# Substitutions in a minibinder against a MaoC-like domain-containing protein

The target is a MaoC-like domain-containing protein from an unclassified Sporosarcina.

Target sequence: MIAFASRYDPQDIHMNEQKEKNGPFKGIIASGLLTLGIATKLGIELRSMTENFICGVGCDDVRFLQPVYPSDMLTAHIEVVECTPHSQKNDRGFVSFSYKVKNQRGKVVLTFRLTGLHERDQSLLHA

Starting binder sequence: SNKKPRLIFTVQEPLVPTEDYTMMKSLTIELDGDIWEAILDYSNKEKTALLRIFDKNGEIIKEEEFEDVTKDQTYDIFYEGTKFLLEVIENQ

Backbone model:
């Protein structure tokens, strides 16, 4: 948490434990960029989402909705919400994923939409 | 109905993993109000995993425990001819 913030989001709210002990959040909170990175990593750890992955195309509508603390357990709910064929190449298409990340208390801490370019699985066409 | 199924993946991990962390992964497929679900629970302390597959009525149609689980353990799940993978990934 602090190591990431020192490199990429160096703010006291993310780094200065002593100061923030009496701060508005009663301690440091994670950088929203770190939480986004962790949520993306959680999606990558689902091999079904990466097996046909070519590249990332976009990350849209990012909202940081609640503070995230070091002891939090995060649950990512990832829904496939759109599949669009590539306009020129029949062997690939775009897949959009809706991410909703909750803490251990069921509060939504982060939402975003992630779009990637994926191969269309040729082995399933006969099915 | 000819509607496409909704595909919902769930992954639960601690923000800061410890030696005794747990992880859960699931795949939910919803079609015309019917819900099929596969859940993989992992314990890093025990090096064990539990795979459960539920049919549309909420009944367990598969339950399997794995011991001595490593990072390279994968579990193939088939739904209507489509292969899905649930994988235990060990992080340092």
């Amino acid at each position: 948490m602090i190591a990431f913030a020192s490199r990429y989001d160096p703010q006291d709210i993310h780094m200065n434990e002593q100061k923030e002990k009496n701060g508005p959040f009663k301690g440091i909170i994670a950088s929203g960029l770190l939480t986004l990175g962790i949520a993306t990593k959680l999606g990558i750890e689902l091999r079904s989402m990466t097996e046909n992955f070519i590249c990332g195309v976009g990350c849209d509508d990012v909202r940081f909705l609640q503070p995230v603390y070091p002891s939090d357990m995060l649950t990512a709910h990832i829904e496939v919400v759109e599949c669009t064929p590539h306009s020129q190449k029949n062997d690939r298409g775009f897949v959009s994923f809706s991410y909703k990340v909750k803490n251990q208390r069921g509060k939504v801490v982060l939402t975003f939409r992630l779009t990637g370019l994926h191969e269309r699985d040729q082995s399933l066409l006969h099915a | 109905s000819n509607k496409k199924p909704r595909l919902i993946f769930t992954v639960q991990e601690p923000l800061v993993p410890t030696e005794d962390y747990t992880m859960m992964k699931s795949l939910t497929i919803e079609l015309d109000g019917d819900i099929w679900e596969a859940i993989l629970d992992y314990s890093n302390k025990e090096k064990t995993a539990l795979l459960r597959i539920f049919d549309k009525n909420g009944e367990i149609i598969k339950e399997e425990e794995f011991e001595d689980v490593t990072k390279d353990q994968t579990y193939d799940i088939f739904y209507e001819g489509t292969k899905f993978l649930l994988e235990v990934i060990e992080n340092q």

All structures and effects here come from comparing computer predictions, and none has been measured.

Round 1. Pro14Trp lowers predicted affinity relative to the starting binder. Pro14, at the end of the binder's first strand, rests against target Met73, whereas the tryptophan variant cannot be placed reliably on the target. Proline's compact ring restricts the backbone, and that shape may matter more here than extra hydrophobic surface. The starting binder remains the working design.

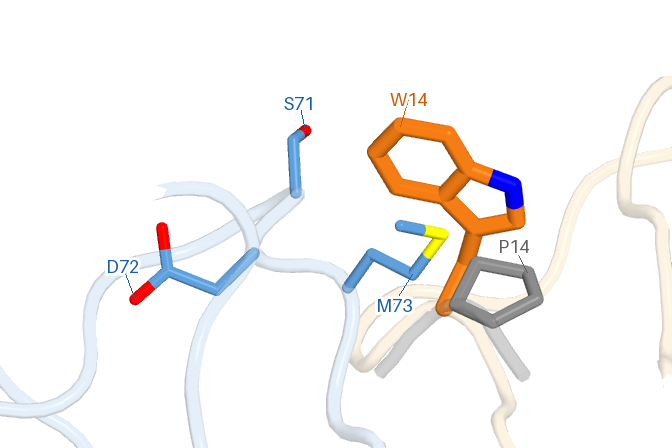
Pro14Trp beside target Asp72 and Met73, with the old side chain in gray, the new one in orange and target residues in blue. Dashes in these pictures mark polar contacts in a single prediction; the text counts only contacts that most of the models share.

Round 2. With Leu15Ile, the modelled interaction gets weaker. In the loop after the first strand, Leu15 nestles against target Ile38, Val68 and Pro70 and makes a backbone hydrogen bond to Asp72. The variant has no dependable placement. Isoleucine is just as hydrophobic but branches closer to the backbone, so this patch probably selects for shape. Leucine stays.

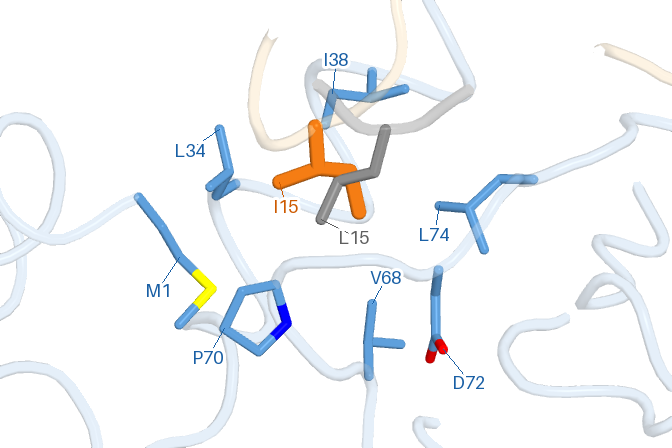
Leu15Ile among target Ile38, Val68, Pro70 and Asp72.

Round 3. Glu13Asn is predicted to destabilize the complex. Glu13, on the first strand, lies against target Leu42 and hydrogen-bonds through its backbone to Leu74, but also brings a negative charge close to target Glu45. Asparagine removes that charge, yet the binder's position becomes uncertain. The shorter side chain may cover Leu42 too poorly for any benefit to show, and it is not adopted.

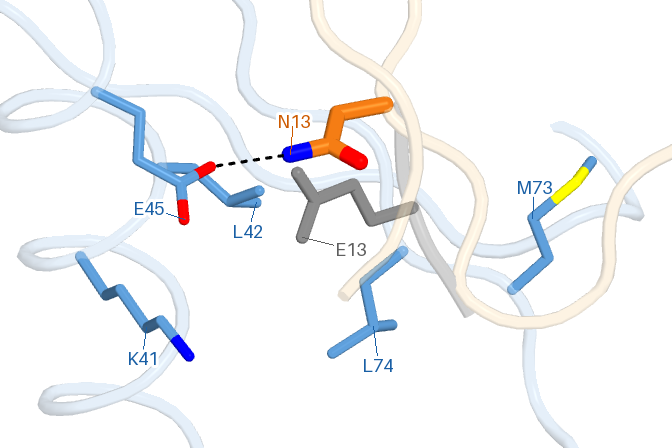
Glu13Asn near target Leu42, Glu45 and Leu74.

Round 4. Glu13Ile, Pro14Tyr and Leu15Tyr together give lower predicted affinity. The original residues form a continuous run of contacts, taking in target Leu42, Met73 and the patch around Ile38, and no clear arrangement emerges once all three change. The loss cannot be assigned to one substitution, although it agrees with the earlier sensitivity of these positions. All three are discarded.

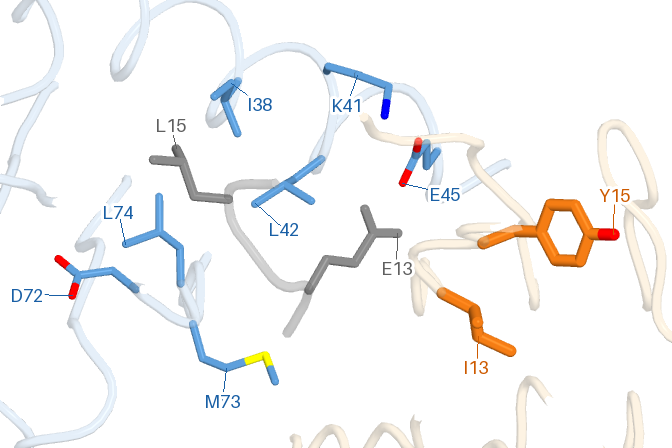
Leu15Tyr and Glu13Ile overlaid on the earlier pose, near target Ile38, Leu42 and Glu45.

Round 5. Combining Thr10Tyr, Glu13Tyr and Lys83His weakens the modelled interaction. In the working design, Thr10 hydrogen-bonds to target His77, Glu13 meets Leu42, and Lys83, on the binder's helix, only grazes target Glu51. The variant's docking is unresolved. Losing the threonine's hydrogen bond is one possible cause, but the effects cannot be separated, and the set is dropped.

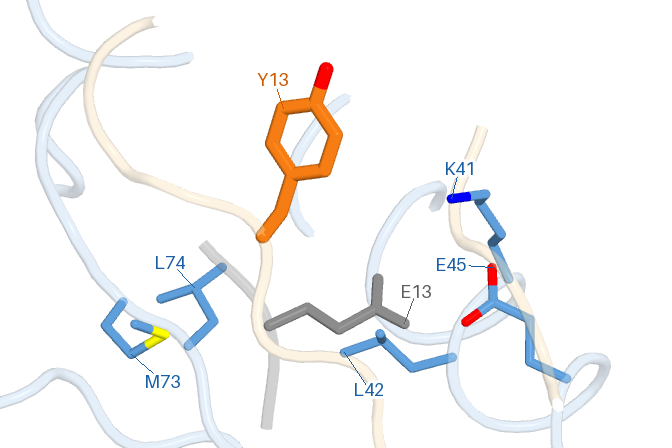
Glu13Tyr overlaid on the earlier pose, near target Lys41, Leu42 and Glu45.

Round 6. For Phe9Asn, predicted affinity is lower. Phe9 projects from the first strand onto target Leu46, Ser48 and Met49, while its backbone pairs with Ile78. With asparagine, the model finds no convincing way to seat the binder. A small polar amide is probably a poor replacement for an aromatic ring on this largely hydrophobic surface, and phenylalanine is retained.

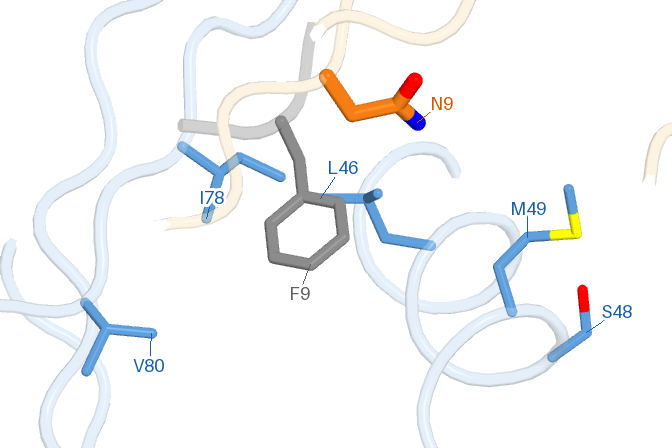
Phe9Asn beside target Leu46, Ser48, Met49 and Ile78.

Round 7. With Val16Ile, the modelled interaction gets stronger. This loop residue leans on target Pro70 both before and after the change. Isoleucine keeps valine's branching and adds one carbon, which may cover the proline ring more fully, although no new partner appears to confirm that explanation. Ile16 enters the working design.

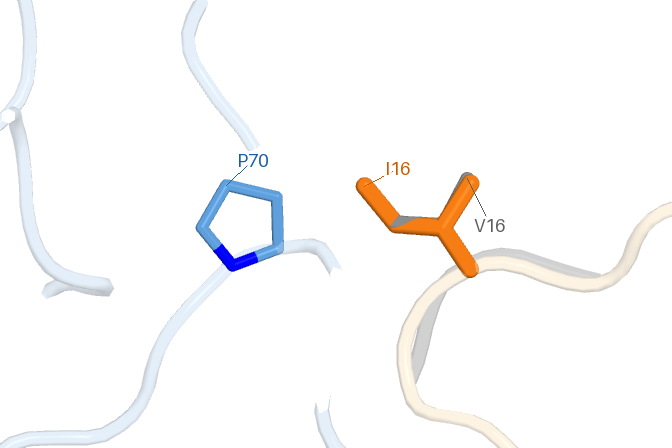
Val16Ile next to target Pro70.

Round 8. Leu7Lys leaves predicted affinity about the same. Leu7, early in the first strand, touches target Val80 and pairs with its backbone. Lysine loses both interactions and only brushes target Ile78 and Glu79. Elsewhere, binder Arg6 settles against Glu79, and binder Asp76 meets target Leu46 and hydrogen-bonds to the backbone of Arg47. These gains may offset the loss, but the working design keeps leucine.

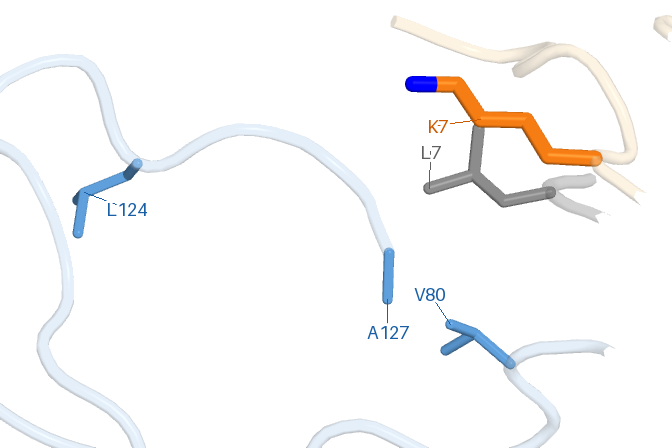
Leu7Lys near target Val80, Leu124 and Ala127.

Round 9. Phe84Tyr is predicted to destabilize the complex severely. Phe84 belongs to the binder's helix and contacts target Ser123, while the tyrosine variant has no trustworthy docked structure. The only addition is a hydroxyl group, which might crowd its surroundings or be buried without a partner. The known contact does not explain so large a loss. Phe84 is kept.

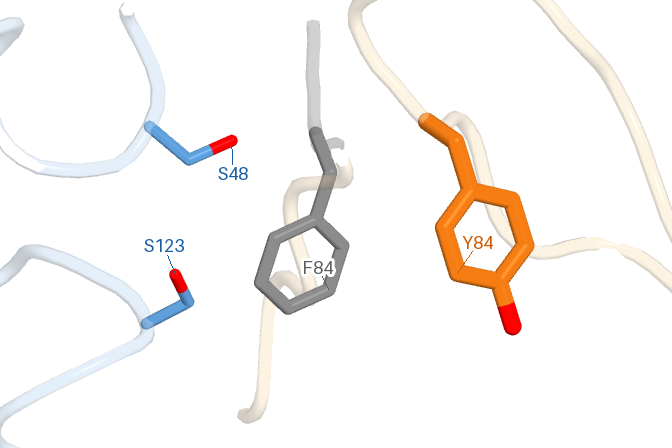
Phe84Tyr overlaid on the earlier pose, near target Ser48 and Ser123.

Round 10. Lys4Ile, Leu7Ile and Ile16Val, made together, lower predicted affinity. Beforehand, Lys4 in the binder's opening loop touches target Ala127, Leu7 meets Val80, and Ile16 meets Pro70. Afterwards, the binder's placement is in doubt. Returning to Val16 undoes the favorable change of round 7 and may contribute, but this round cannot apportion the loss. The working design is unchanged.

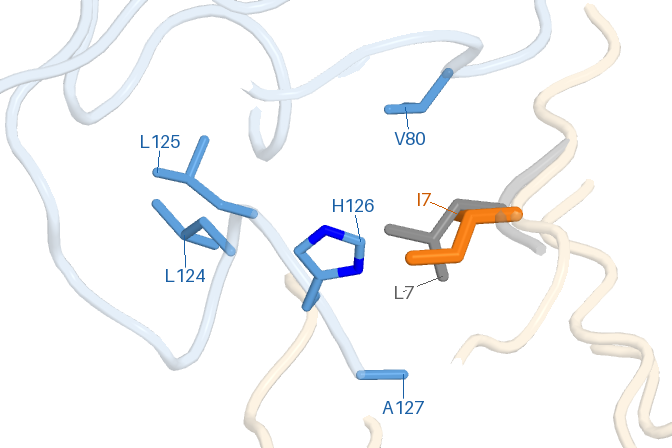
Leu7Ile near target Val80, Leu124 and Leu125.

Round 11. The substitution Gln12Trp makes the modelled interaction much weaker. Gln12, on the first strand, lies across target Met73 and Thr75 and hydrogen-bonds to the threonine. The tryptophan variant cannot be positioned with any certainty. A bulky, rigid ring is probably unable to reproduce the fit of a slender side chain with a polar tip, so glutamine stays.

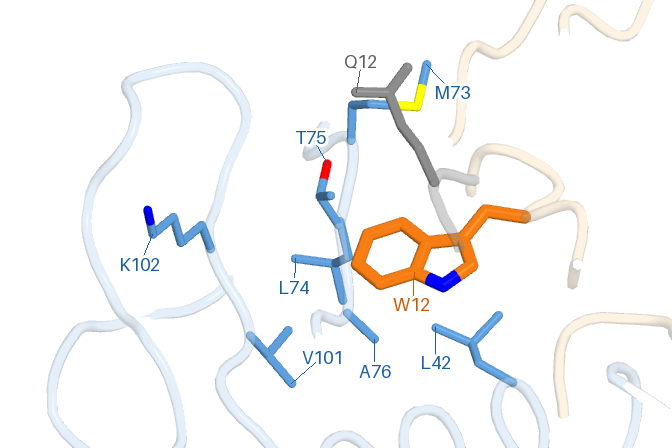
Gln12Trp overlaid on the earlier pose, near target Met73, Leu74 and Thr75.

Round 12. Pro14Ser is predicted to make the complex less stable. Proline's contact with target Met73 again gives way to an ill-defined arrangement. Since both a large aromatic residue and a small polar one lose ground here, bulk alone is an unlikely explanation. Proline may hold the end of the strand in a useful conformation, and it is retained.

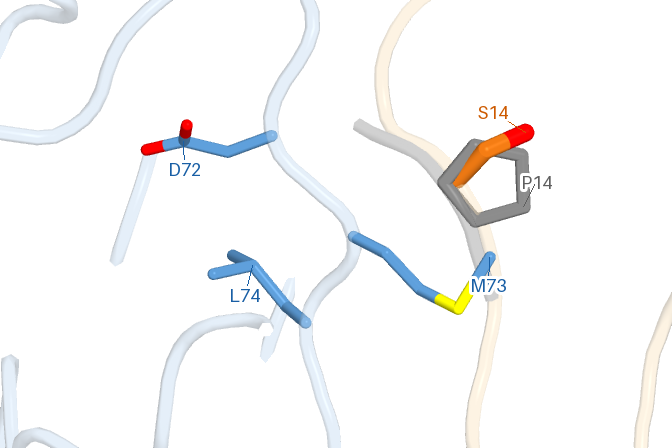
Pro14Ser beside target Asp72, Met73 and Leu74.

Round 13. After Pro5Glu, predicted affinity is lower. Neither residue makes a lasting contact with the target from this position in the binder's opening loop, so the contacts offer no explanation. An indirect effect, such as greater flexibility just before the first strand, is possible. The substitution is set aside.

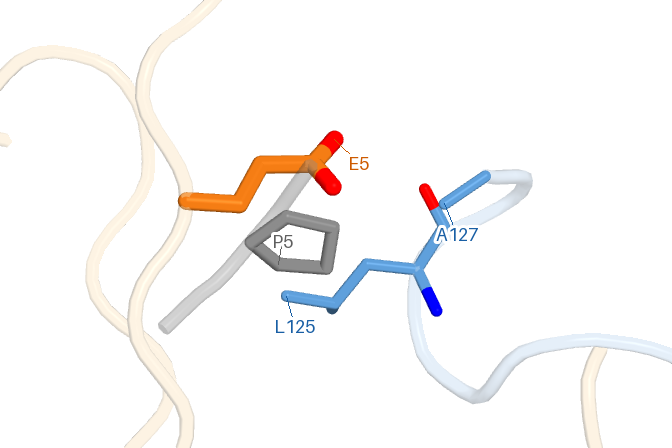
Pro5Glu with target Leu125 and Ala127.

Round 14. Together, Phe9Arg, Val11Tyr and Gln12Ile weaken the modelled interaction sharply. In the working design, Phe9 touches target Leu46, Ser48, Met49 and Leu124, Val11 sits against Leu42 and Leu46, and Gln12 hydrogen-bonds to Thr75. No credible complex emerges for the variant. It puts a charge at a hydrophobic site, enlarges a compact residue and removes a polar group, any of which could be costly. None is carried forward.

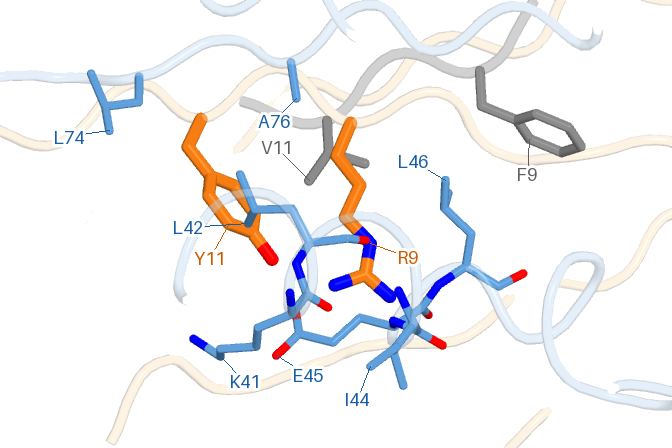
Phe9Arg and Val11Tyr overlaid on the earlier pose, near target Leu42, Glu45 and Leu46.

Round 15. On its own, Leu7Ile raises predicted affinity. Isoleucine preserves leucine's side-chain contact and backbone pairing with target Val80, and also reaches Leu124 and Leu125. Binder Phe9 gains a contact with target Glu45, as does binder Glu87 through a backbone hydrogen bond. Broader hydrophobic contact plausibly helps, and the loss in round 10 now seems to stem from the other substitutions or their combination. Ile7 joins the working design.

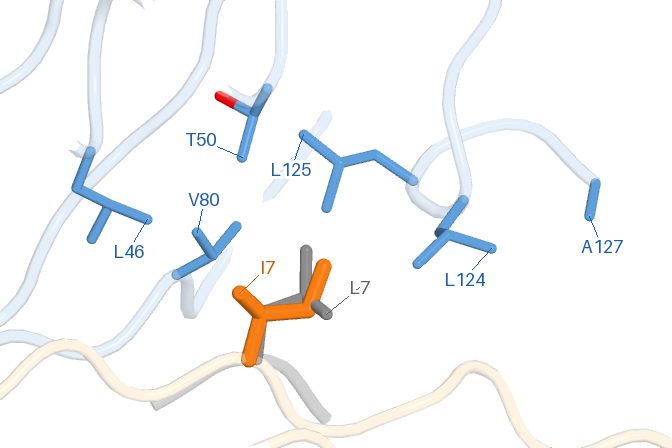
Leu7Ile among target Val80, Leu124 and Leu125.

Round 16. Tyr75Gln is predicted to stabilize the complex. Tyr75, on the helix, has no persistent target partner, whereas glutamine lies against target Glu45 and the binder shifts position. Binder Tyr79 gains a hydrogen bond to target Glu51 and binder Leu86 meets Leu124, although binder Lys71 approaches the like-charged target Lys41. The Glu45 contacts from round 15 disappear, as does one between binder Phe84 and target Met49. The benefit may therefore come from reseating the helix as much as from glutamine itself. Gln75 is carried forward.

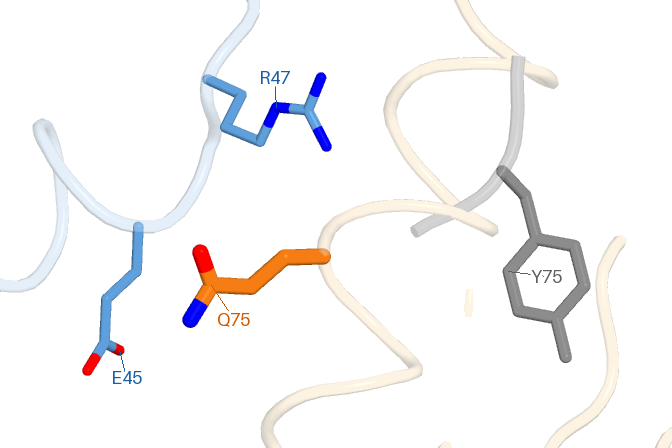
Tyr75Gln near target Glu45 and Arg47, with the previous binder overlaid on the new pose.

Round 17. With Ile7Leu, Glu13Tyr and Lys25Met, predicted affinity is higher. Leu7 keeps isoleucine's contacts with target Val80 and Leu125 and adds Leu124, which isoleucine no longer reached. Tyr13 preserves the Leu42 contact and Leu74 backbone bond while removing the negative charge near target Glu45. Met25, on the second strand, still touches target Leu46 but gives up lysine's hydrogen bond to the Glu45 backbone.

Elsewhere, binder Arg6, Ile16 and Thr82 gain contacts with target Glu79, Met1 and Ser48, respectively, while Gln12 lies less closely against Thr75. Less repulsion and more hydrophobic contact could explain the gain, but no single substitution can be credited, especially as Tyr13 also featured in the loss in round 5. All three enter the working design.

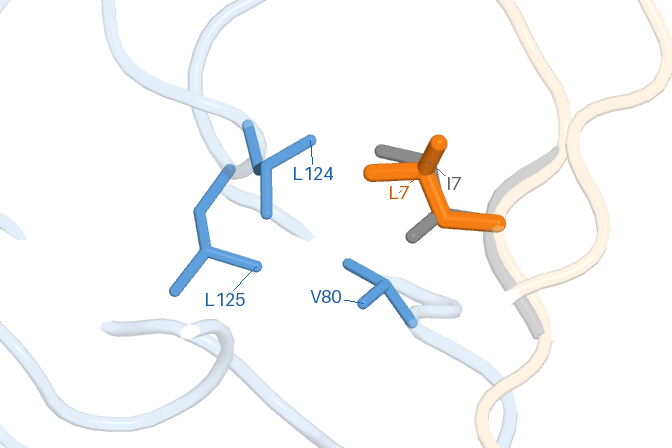
Ile7Leu beside target Val80, Leu124 and Leu125.

Round 18. Leu27Lys makes predicted affinity much lower. Leu27, on the second strand, makes only a glancing contact with target Leu124, and the lysine variant's position on the target is undetermined. So light a contact hardly accounts for the loss. Leucine may instead support the binder's own hydrophobic packing, which a charged side chain would disturb. It stays in place.

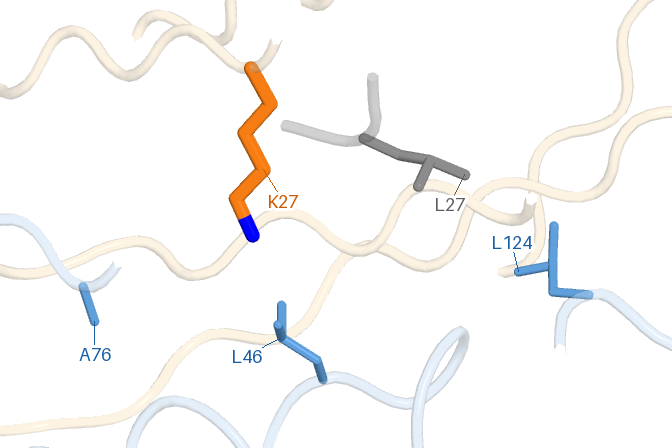
Leu27Lys overlaid on the earlier pose, near target Leu46, Ala76 and Leu124.

The best design overall is the one from round 17, which differs from the start by Glu13Tyr, Val16Ile, Lys25Met and Tyr75Gln. Its predicted affinity is far higher, and its interface is modelled with confidence.

Final binder sequence: SNKKPRLIFTVQYPLIPTEDYTMMMSLTIELDGDIWEAILDYSNKEKTALLRIFDKNGEIIKEEEFEDVTKDQTQDIFYEGTKFLLEVIENQ

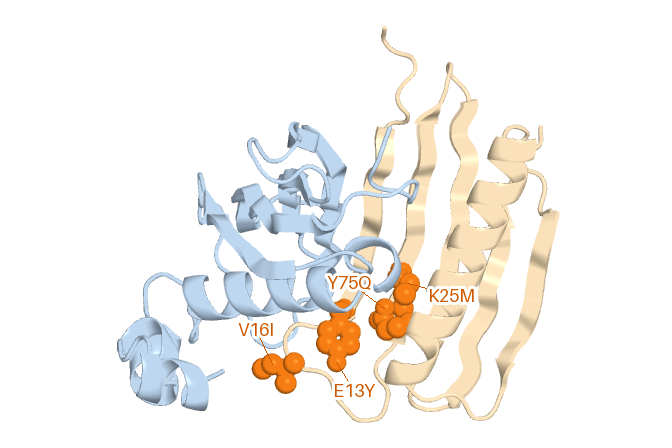
The final complex, with the target in pale blue, the binder in pale orange and side chains that differ from the start as orange spheres.

Against this target, the predictions favor a binder strand that pairs with the target's backbone from Asp72 to Val80, using binder positions 7, 9, 11, 13 and 15. Their side chains cover largely hydrophobic surfaces: leucine or isoleucine at 7 by Val80, phenylalanine at 9 by Leu46 and Met49, valine at 11 and, in the best combination, tyrosine at 13 by Leu42, and leucine at 15 by Ile38. Pro14 and Ile16 suit target Met73 and Pro70, while Met25 adds cover for Leu46. Polar partners lie alongside, with binder Arg6, Thr10 and Gln12 meeting target Glu79, His77 and Thr75.

The favored helix carries glutamine at 75 against target Glu45 and offers complementary charges, with Lys71, Asp76 and Lys83 forming salt bridges to target Glu45, Arg47 and Glu51. Its Phe78 and Leu86 touch target Leu46 and Leu124, and its Tyr79 and Thr82 hydrogen-bond to Glu51 and Ser48.

The predictions argue against a small polar residue at binder position 9 or 13, tryptophan at 12, lysine at 27 and replacing the prolines at 5 and 14. They also discourage the seemingly mild Leu15Ile and Phe84Tyr, which suggests that exact shape matters here as well as chemical class.